# Nanobody mutations at a helical face of Avd

The target was Avd, a bacterial protein of diversity-generating retroelements, and the binder was a 113-residue nanobody (VHH).

Target sequence: MKESPIFVKTYDYTKWLLEHTIKFPKSQRFVMAKRVEEAALNFHDLLLLAVKEDKDKKAVLNQASFELERLKHYMRLCKDLNIISLNQYEFSSKEIVGIGRLLGGWLKKLQ

Starting nanobody: EVQLVESGGGVVQPGGSLRLSCVASRITSSIHFMAWYRQTPGNQRDWLATIFRGEYTAYADSVKGRFTVSRDNAKNTVYLQMNSLRPEDTALYYCRDPLKDYWGQGTLVTVSS

Computed backbone of the complex, before any changes:
Amino acid sequence: MKESPIFVKTYDYTKWLLEHTIKFPKSQRFVMAKRVEEAALNFHDLLLLAVKEDKDKKAVLNQASFELERLKHYMRLCKDLNIISLNQYEFSSKEIVGIGRLLGGWLKKLQ
Amino acid sequence: EVQLVESGGGVVQPGGSLRLSCVASRITSSIHFMAWYRQTPGNQRDWLATIFRGEYTAYADSVKGRFTVSRDNAKNTVYLQMNSLRPEDTALYYCRDPLKDYWGQGTLVTVSS
Repeated sequence: MKESPIFVKTYDYTKWLLEHTIKFPKSQRFVMAKRVEEAALNFHDLLLLAVKEDKDKKAVLNQASFELERLKHYMRLCKDLNIISLNQYEFSSKEIVGIGRLLGGWLKKLQ
Repeated sequence: EVQLVESGGGVVQPGGSLRLSCVASRITSSIHFMAWYRQTPGNQRDWLATIFRGEYTAYADSVKGRFTVSRDNAKNTVYLQMNSLRPEDTALYYCRDPLKDYWGQGTLVTVSS
């Protein structure tokens, strides 16, 4: 894997997320943990696909952007439901914003 | 090991439809991130569509609105429904996990009058 900043930050965030979702309350793990895990893993996989695709990178990255947006909304819900702490949410939000800025730069270059 | 088998190709007239199937082996265990590609002679394989976790999908502009990818987890199968087929859709069609390094044999689709 190429060590560009977006891939480094995405890997680190996904690792952090998976380490925390295993601690979600049992009643919420099947629903909320699944939702945030799916969004994060889909995002990472779509970035990897975008690297491999020359002519359709923009379409793939736009879908990655939707996954990142869903992840942001689900993490806010996790905070509002007290599944994660405010400190955990603030860390997550900061990392998602940073990843989003890198994705936006990539998309801008493809115009 | 044989992990993916494409099928459903054939000869169809312009404007027609075909449904391609991709059966995944138990060893791949997961069809949560699968893509369809096609190749014409002398050209690189073109990405067409991807289905990923939660039934979300992405499409190349060339097929958006005409092709639909779907999944049946019980049958460990991914489908490509191709509608409004055109002669330029004639190609060998492949499915794969786009993060793996292997290709199957593909299934041939011919669109001609």

The site ran along Avd helices from Glu38 to Lys52 and from Ala59 to Arg70, and included the loop between them. It mixed leucines with charged and polar side chains. Numbering is sequential along each chain and follows no antibody scheme.

The structures and binding effects described here were all model predictions, and experiments might show something different. Each mutant was built on and compared with the template, the best design up to that point.

## CDR2 and its neighbouring loops

The predicted change in binding for F52N/Y56W/D101S was a large decrease. In the starting nanobody, Phe52 lay against Avd Asn42, Leu46, Gln63 and Glu67, Tyr56 hydrogen-bonded to Avd Arg70, and Asp101 only grazed Avd Lys52. The mutant could not be placed reliably on the target. A small polar asparagine may have covered Leu46 poorly, but the mutations were not tested separately.

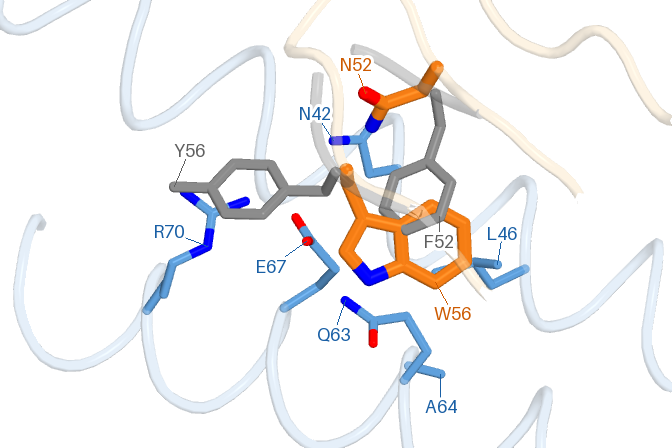
Y56W and F52N overlaid on the template's pose near Avd Leu46, Glu67 and Arg70, with old side chains gray, new ones orange and target residues blue. Only one of the repeated predictions is pictured each time, with dashes for its possible hydrogen bonds; the text counts only contacts that most of the models share.

Under Y56L/T57A/P98F, predicted affinity went up, and this mutant became the template. In CDR2, Leu56 gave up the tyrosine's hydrogen bond to Avd Arg70 and settled against Asn42, Gln63 and Glu67, while position 57 remained marginal. In CDR3, Phe98 kept the proline's contact with Avd Leu49 and exchanged a backbone hydrogen bond to Lys52 for packing against it. Elsewhere, binder Asp61 gained a backbone hydrogen bond to Avd Asp56, though this brought like charges close. Better nonpolar packing may have outweighed the lost bonds, but no single mutation could be credited.

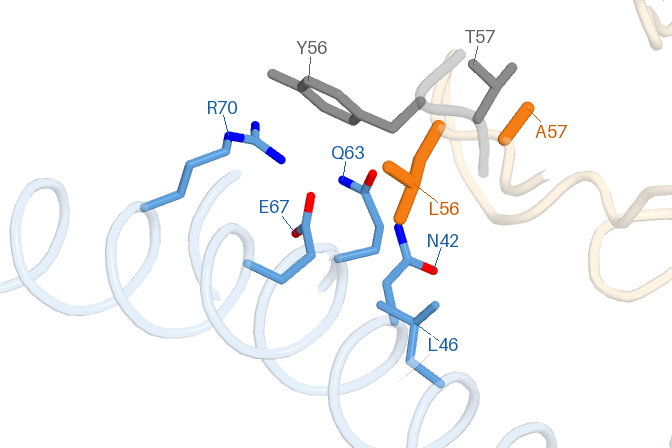
Y56L and T57A beside Avd Asn42, Gln63, Glu67 and Arg70.

The model suggested that F33I/F52L/G54T left affinity far lower than before. In the template, Phe33 of CDR1 rested on Avd Asp45, Phe52 met Asp45 and Leu46, and Gly54 just brushed Glu38. No dependable complex emerged, so this mutant alone could not distinguish the loss of aromatic rings from the loss of the glycine.

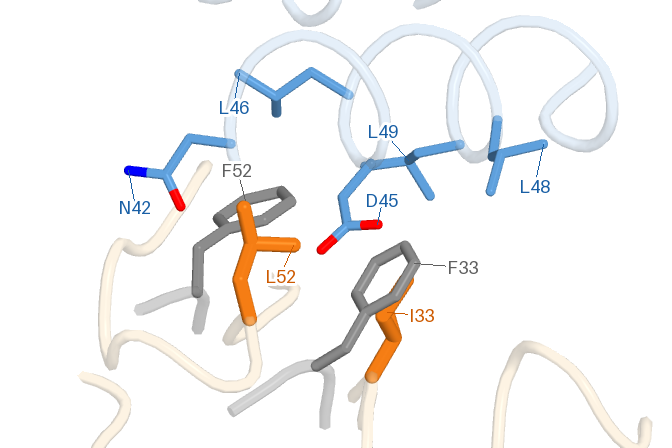
F52L and F33I near Avd Asp45, Leu46 and Leu49.

In the I31L/F52L/R53P mutant, the modelled association with Avd was far weaker than in the template. Binder Ile31 had made no lasting contact, but Arg53 had lain along Avd Glu38, Leu41 and Asn42, hydrogen-bonded to Asn42 and formed a salt bridge with Asp45. Losing that network was a plausible cause, although the mutant's position was too uncertain to confirm it.

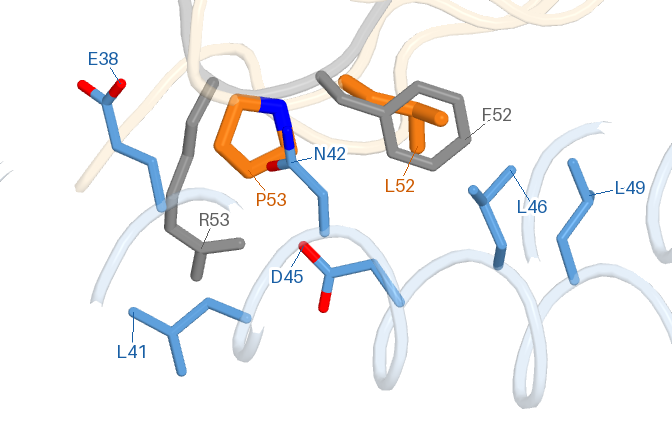
R53P and F52L near Avd Glu38, Asn42, Asp45 and Leu46.

For F33N/L56S/F98K, the computed change in binding was a decrease. New polar contacts did form: Asn33 hydrogen-bonded to Avd Asp45, Ser56 to Avd Glu67 and Arg70, and Lys98 made a salt bridge with Avd Asp56. However, the nanobody shifted. Its framework Tyr37 lost a hydrogen bond to Avd Glu53, and its Trp47 came away from Leu49 and Glu53. Exposed polar pairs compete with water, and these apparently did not repay the lost packing.

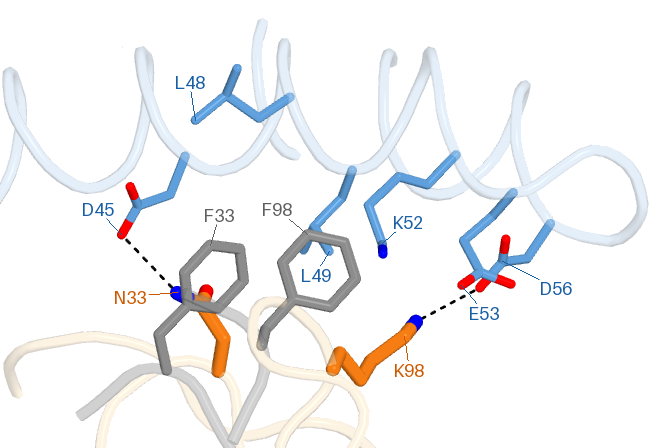
F98K and F33N with Avd Asp45, Leu49, Glu53 and Asp56.

Under F33Y/R53K/L56F, expected affinity fell steeply. The template's contacts from Phe33 and Arg53 to Avd Asp45, and from Leu56 to Avd Asn42, Gln63 and Glu67, gave way to an uncertain arrangement. Lysine kept the positive charge but lacked arginine's broad hydrogen-bonding group. That could have mattered, as could the added bulk at positions 33 and 56.

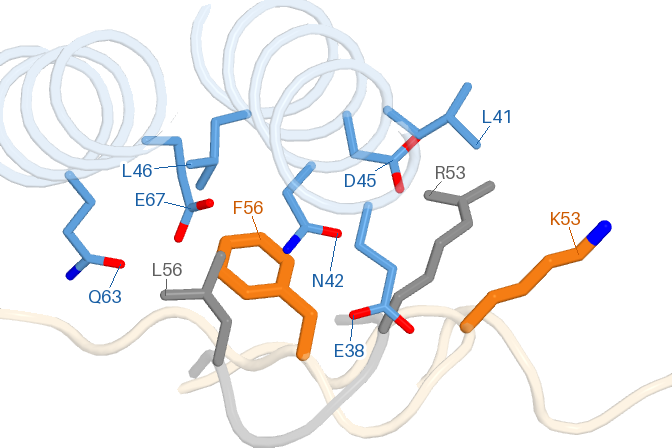
L56F and R53K near Avd Asn42, Asp45, Gln63 and Glu67.

## The CDR2 turn beside Avd Glu38

According to the model, G54K/L56A/Y59N left affinity much lower than before. Binder Gly54 and Tyr59 had only skimmed Avd Glu38 and Ala59, respectively, while alanine removed most of the Leu56 side chain that had packed against the target. A lysine near Glu38 might have offered a salt bridge, but no credible bound arrangement was found.

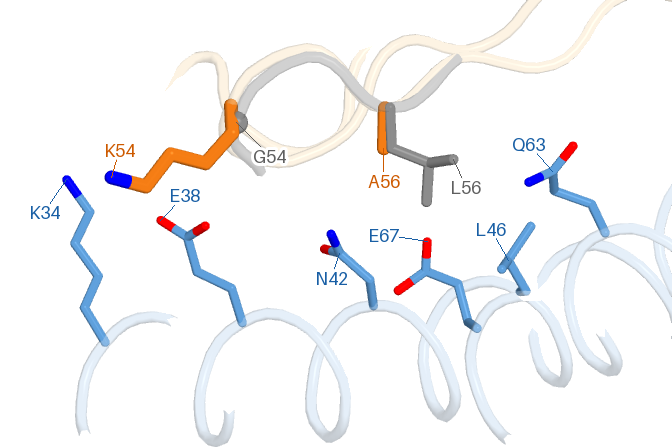
L56A and G54K overlaid on the template's pose near Avd Lys34, Glu38, Gln63 and Glu67.

With G54T alone, the predicted hold on Avd was far weaker than in the template. The glycine's faint contact with Avd Glu38 did not explain so large a loss, and the mutant had no reliable placement. Glycine can adopt backbone angles that are difficult for other residues, so the turn may have needed that freedom or lacked room for a side chain. This mutation could have accounted for the earlier F33I/F52L/G54T result by itself.

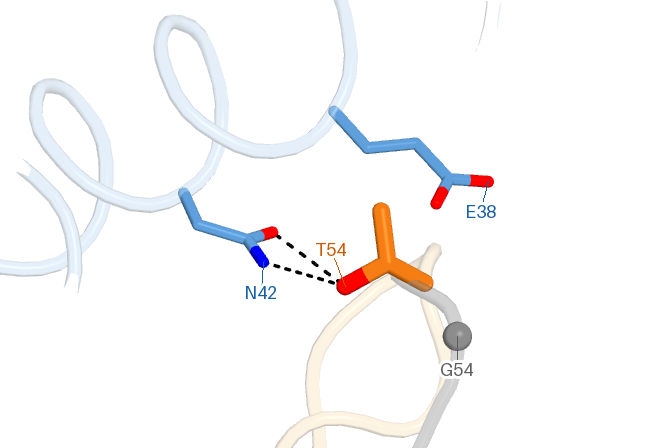
G54T beside Avd Glu38 and Asn42.

## The patch around Avd Asp45 and Leu46

The predicted effect of F33I on binding was a decrease. Binder Ile33 still touched Avd Asp45, as the phenylalanine had, so the contacts did not account for the difference. A flat ring may simply have covered this surface better than a shorter, branched side chain.

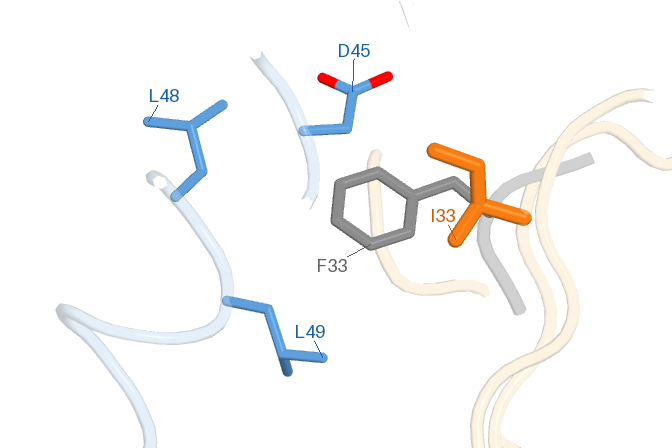
F33I with Avd Asp45, Leu48 and Leu49.

Under F52L, computed affinity rose, and the mutation joined Y56L/T57A/P98F in the template. Whereas Phe52 had met Avd Asp45 and Leu46, Leu52 lay against Asn42, Leu46 and Gln63. Its neighbours adjusted: binder Leu56 moved from Avd Asn42 and Gln63 to Phe66 and Arg70, Ala58 regained a starting contact with Avd Gln63, and Asp61 lost its backbone hydrogen bond. The smaller hydrophobic residue probably let CDR2 seat better, a benefit that had been hidden in the earlier combinations.

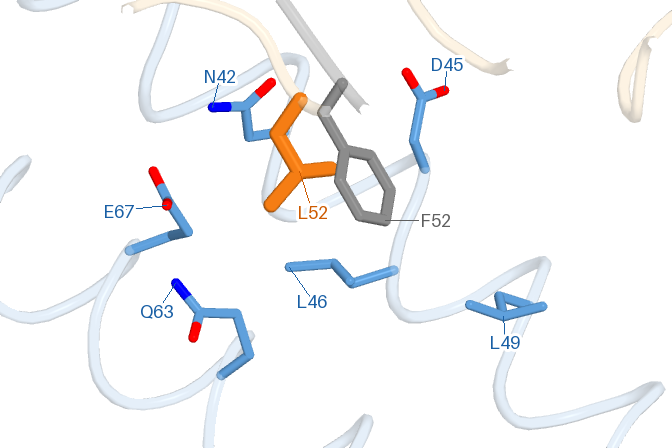
F52L among Avd Asn42, Asp45, Leu46 and Gln63.

The model indicated that L52Y left affinity far below that of the new template. The leucine's fit against Avd Asn42, Leu46 and Gln63 was replaced by no trustworthy arrangement. Since phenylalanine had been tolerated here, ring size alone seemed an incomplete explanation, and the extra hydroxyl may have been crowded or buried without a partner.

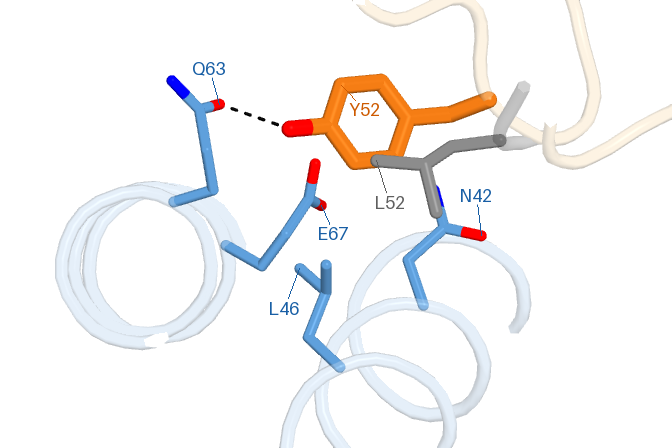
L52Y near Avd Asn42, Leu46, Gln63 and Glu67.

In the R53P mutant, modelled binding was much weaker than in the template. Proline could reproduce neither the arginine's salt bridge to Avd Asp45 nor its side-chain hydrogen bond to Asn42, and it also restricts the backbone. With no well-defined complex to inspect, lost contacts and a distorted loop both remained plausible causes.

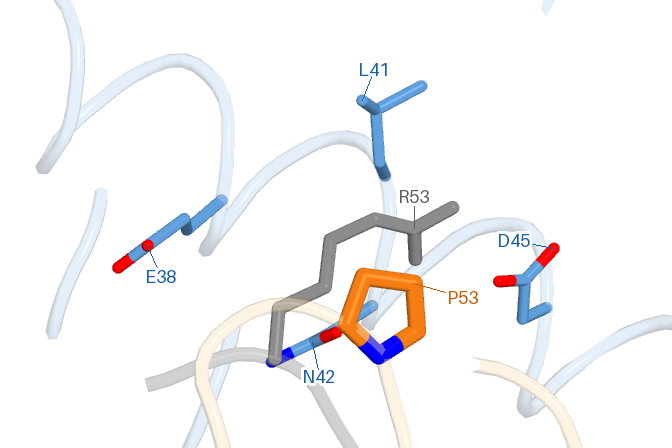
R53P overlaid on the template's pose with Avd Glu38, Leu41, Asn42 and Asp45.

## The loops along the helix from Avd Glu38 to Leu49

For F33I/G54T/L99I, the predicted change in binding was a large decrease. In the template, Phe33 now reached Avd Leu49 as well as Asp45, while Leu99 made only glancing contact with Avd Leu48. The mutant could not be positioned with confidence. F33I and G54T had each been unfavourable alone, so little could be learned about L99I.

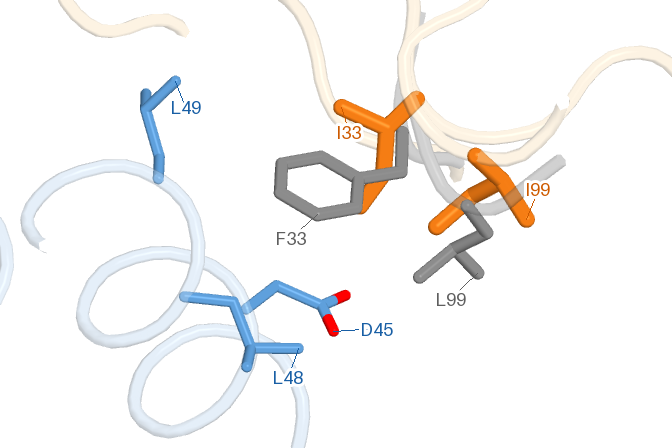
F33I and L99I beside Avd Asp45, Leu48 and Leu49.

Under R53P/G54T/K100N, expected affinity dropped sharply. Binder Lys100 had had no persistent partner on Avd, and the mutant gave no clear binding mode. Removing the Arg53 network and the adjacent glycine, each very costly alone, was probably explanation enough.

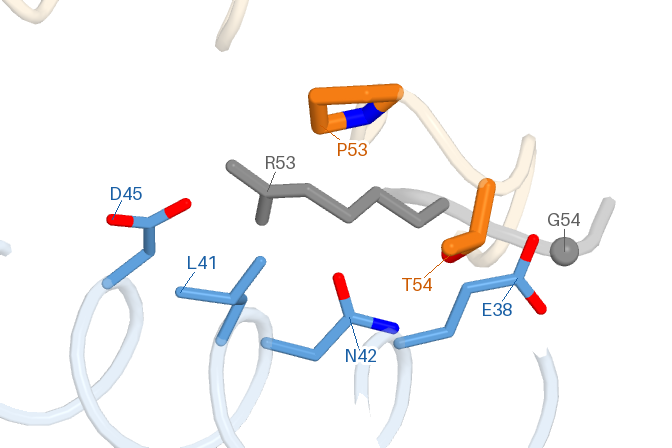
R53P and G54T overlaid on the template's pose near Avd Glu38, Asn42 and Asp45.

The model suggested that F33I, repeated on the Leu52 template, left affinity far lower than before. Ile33 kept contact with Avd Asp45 but did not reach Leu49. The losses extended into CDR2: Leu52 parted from Avd Gln63, Arg53 lost a hydrogen bond to Avd Asn42, and Leu56 left Avd Phe66. The penalty exceeded that seen with Phe52, suggesting that the improved seating of CDR2 depended on the Phe33 ring.

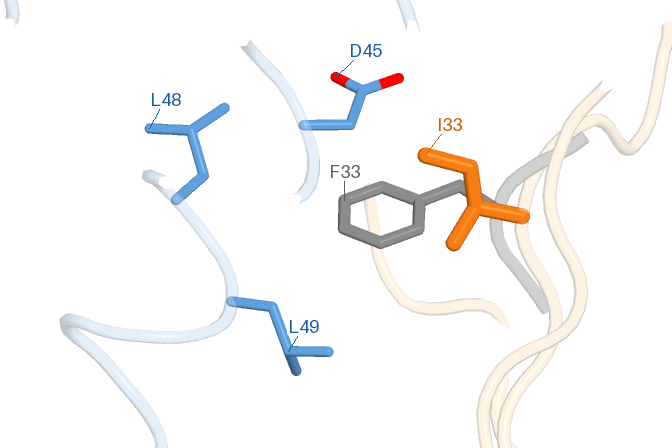
F33I near Avd Asp45, Leu48 and Leu49.

In the F33Q/L52E/G54Y mutant, the computed interaction was far weaker than in the template. Polar side chains replaced those that had covered Avd Leu49 and Leu46, and no convincing complex resulted. Binder Glu52 may also have been repelled by Avd Asp45 and Glu67, and tyrosine may have crowded the glycine turn, but these effects could not be separated.

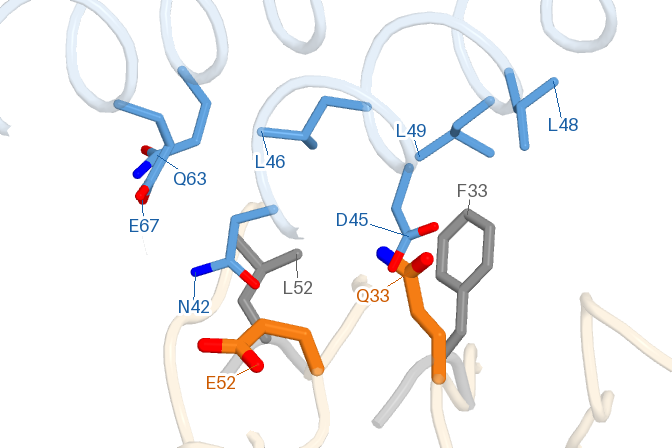
L52E and F33Q overlaid on the template's pose near Avd Asp45, Leu46, Leu49 and Glu67.

## The whole interface

The best design carried F52L/Y56L/T57A/P98F. It was predicted to bind far better than the starting nanobody, and its interface was modelled with confidence.

Final nanobody: EVQLVESGGGVVQPGGSLRLSCVASRITSSIHFMAWYRQTPGNQRDWLATILRGELAAYADSVKGRFTVSRDNAKNTVYLQMNSLRPEDTALYYCRDFLKDYWGQGTLVTVSS

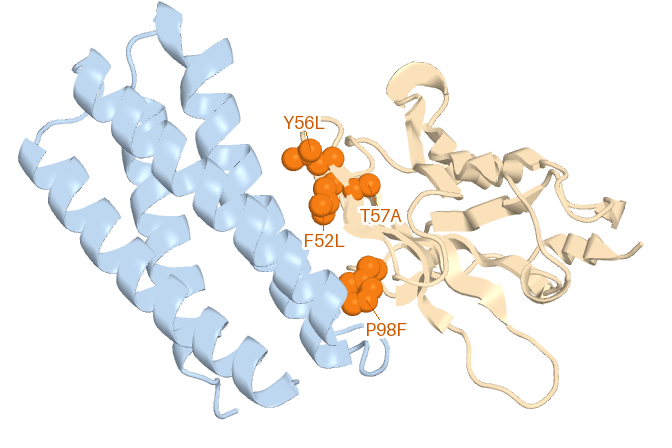
The final complex, with Avd pale blue, the nanobody pale orange and side chains that differ from the start shown as orange spheres.

The predictions favoured a binder with a polar anchor flanked by well-fitted hydrophobic side chains. The anchor was Arg53, engaging Avd Asn42 and Asp45, with glycine beside it at 54. Phenylalanine suited position 33 over Avd Asp45 and Leu49, and leucine suited position 52 over Avd Leu46. Leu56, against Avd Phe66 and Arg70, and Phe98, against Avd Leu48, Leu49 and Lys52, were favoured as a set with Ala57. Framework Tyr37, Asp46 and Trp47 engaged the target's connecting loop but were never varied.

The predictions argued against proline at 53, replacing Gly54, isoleucine at 33 and tyrosine at 52. Combinations that traded hydrophobic side chains at 33, 52, 56 or 98 for polar ones also fared worse, even where new hydrogen bonds and a salt bridge appeared.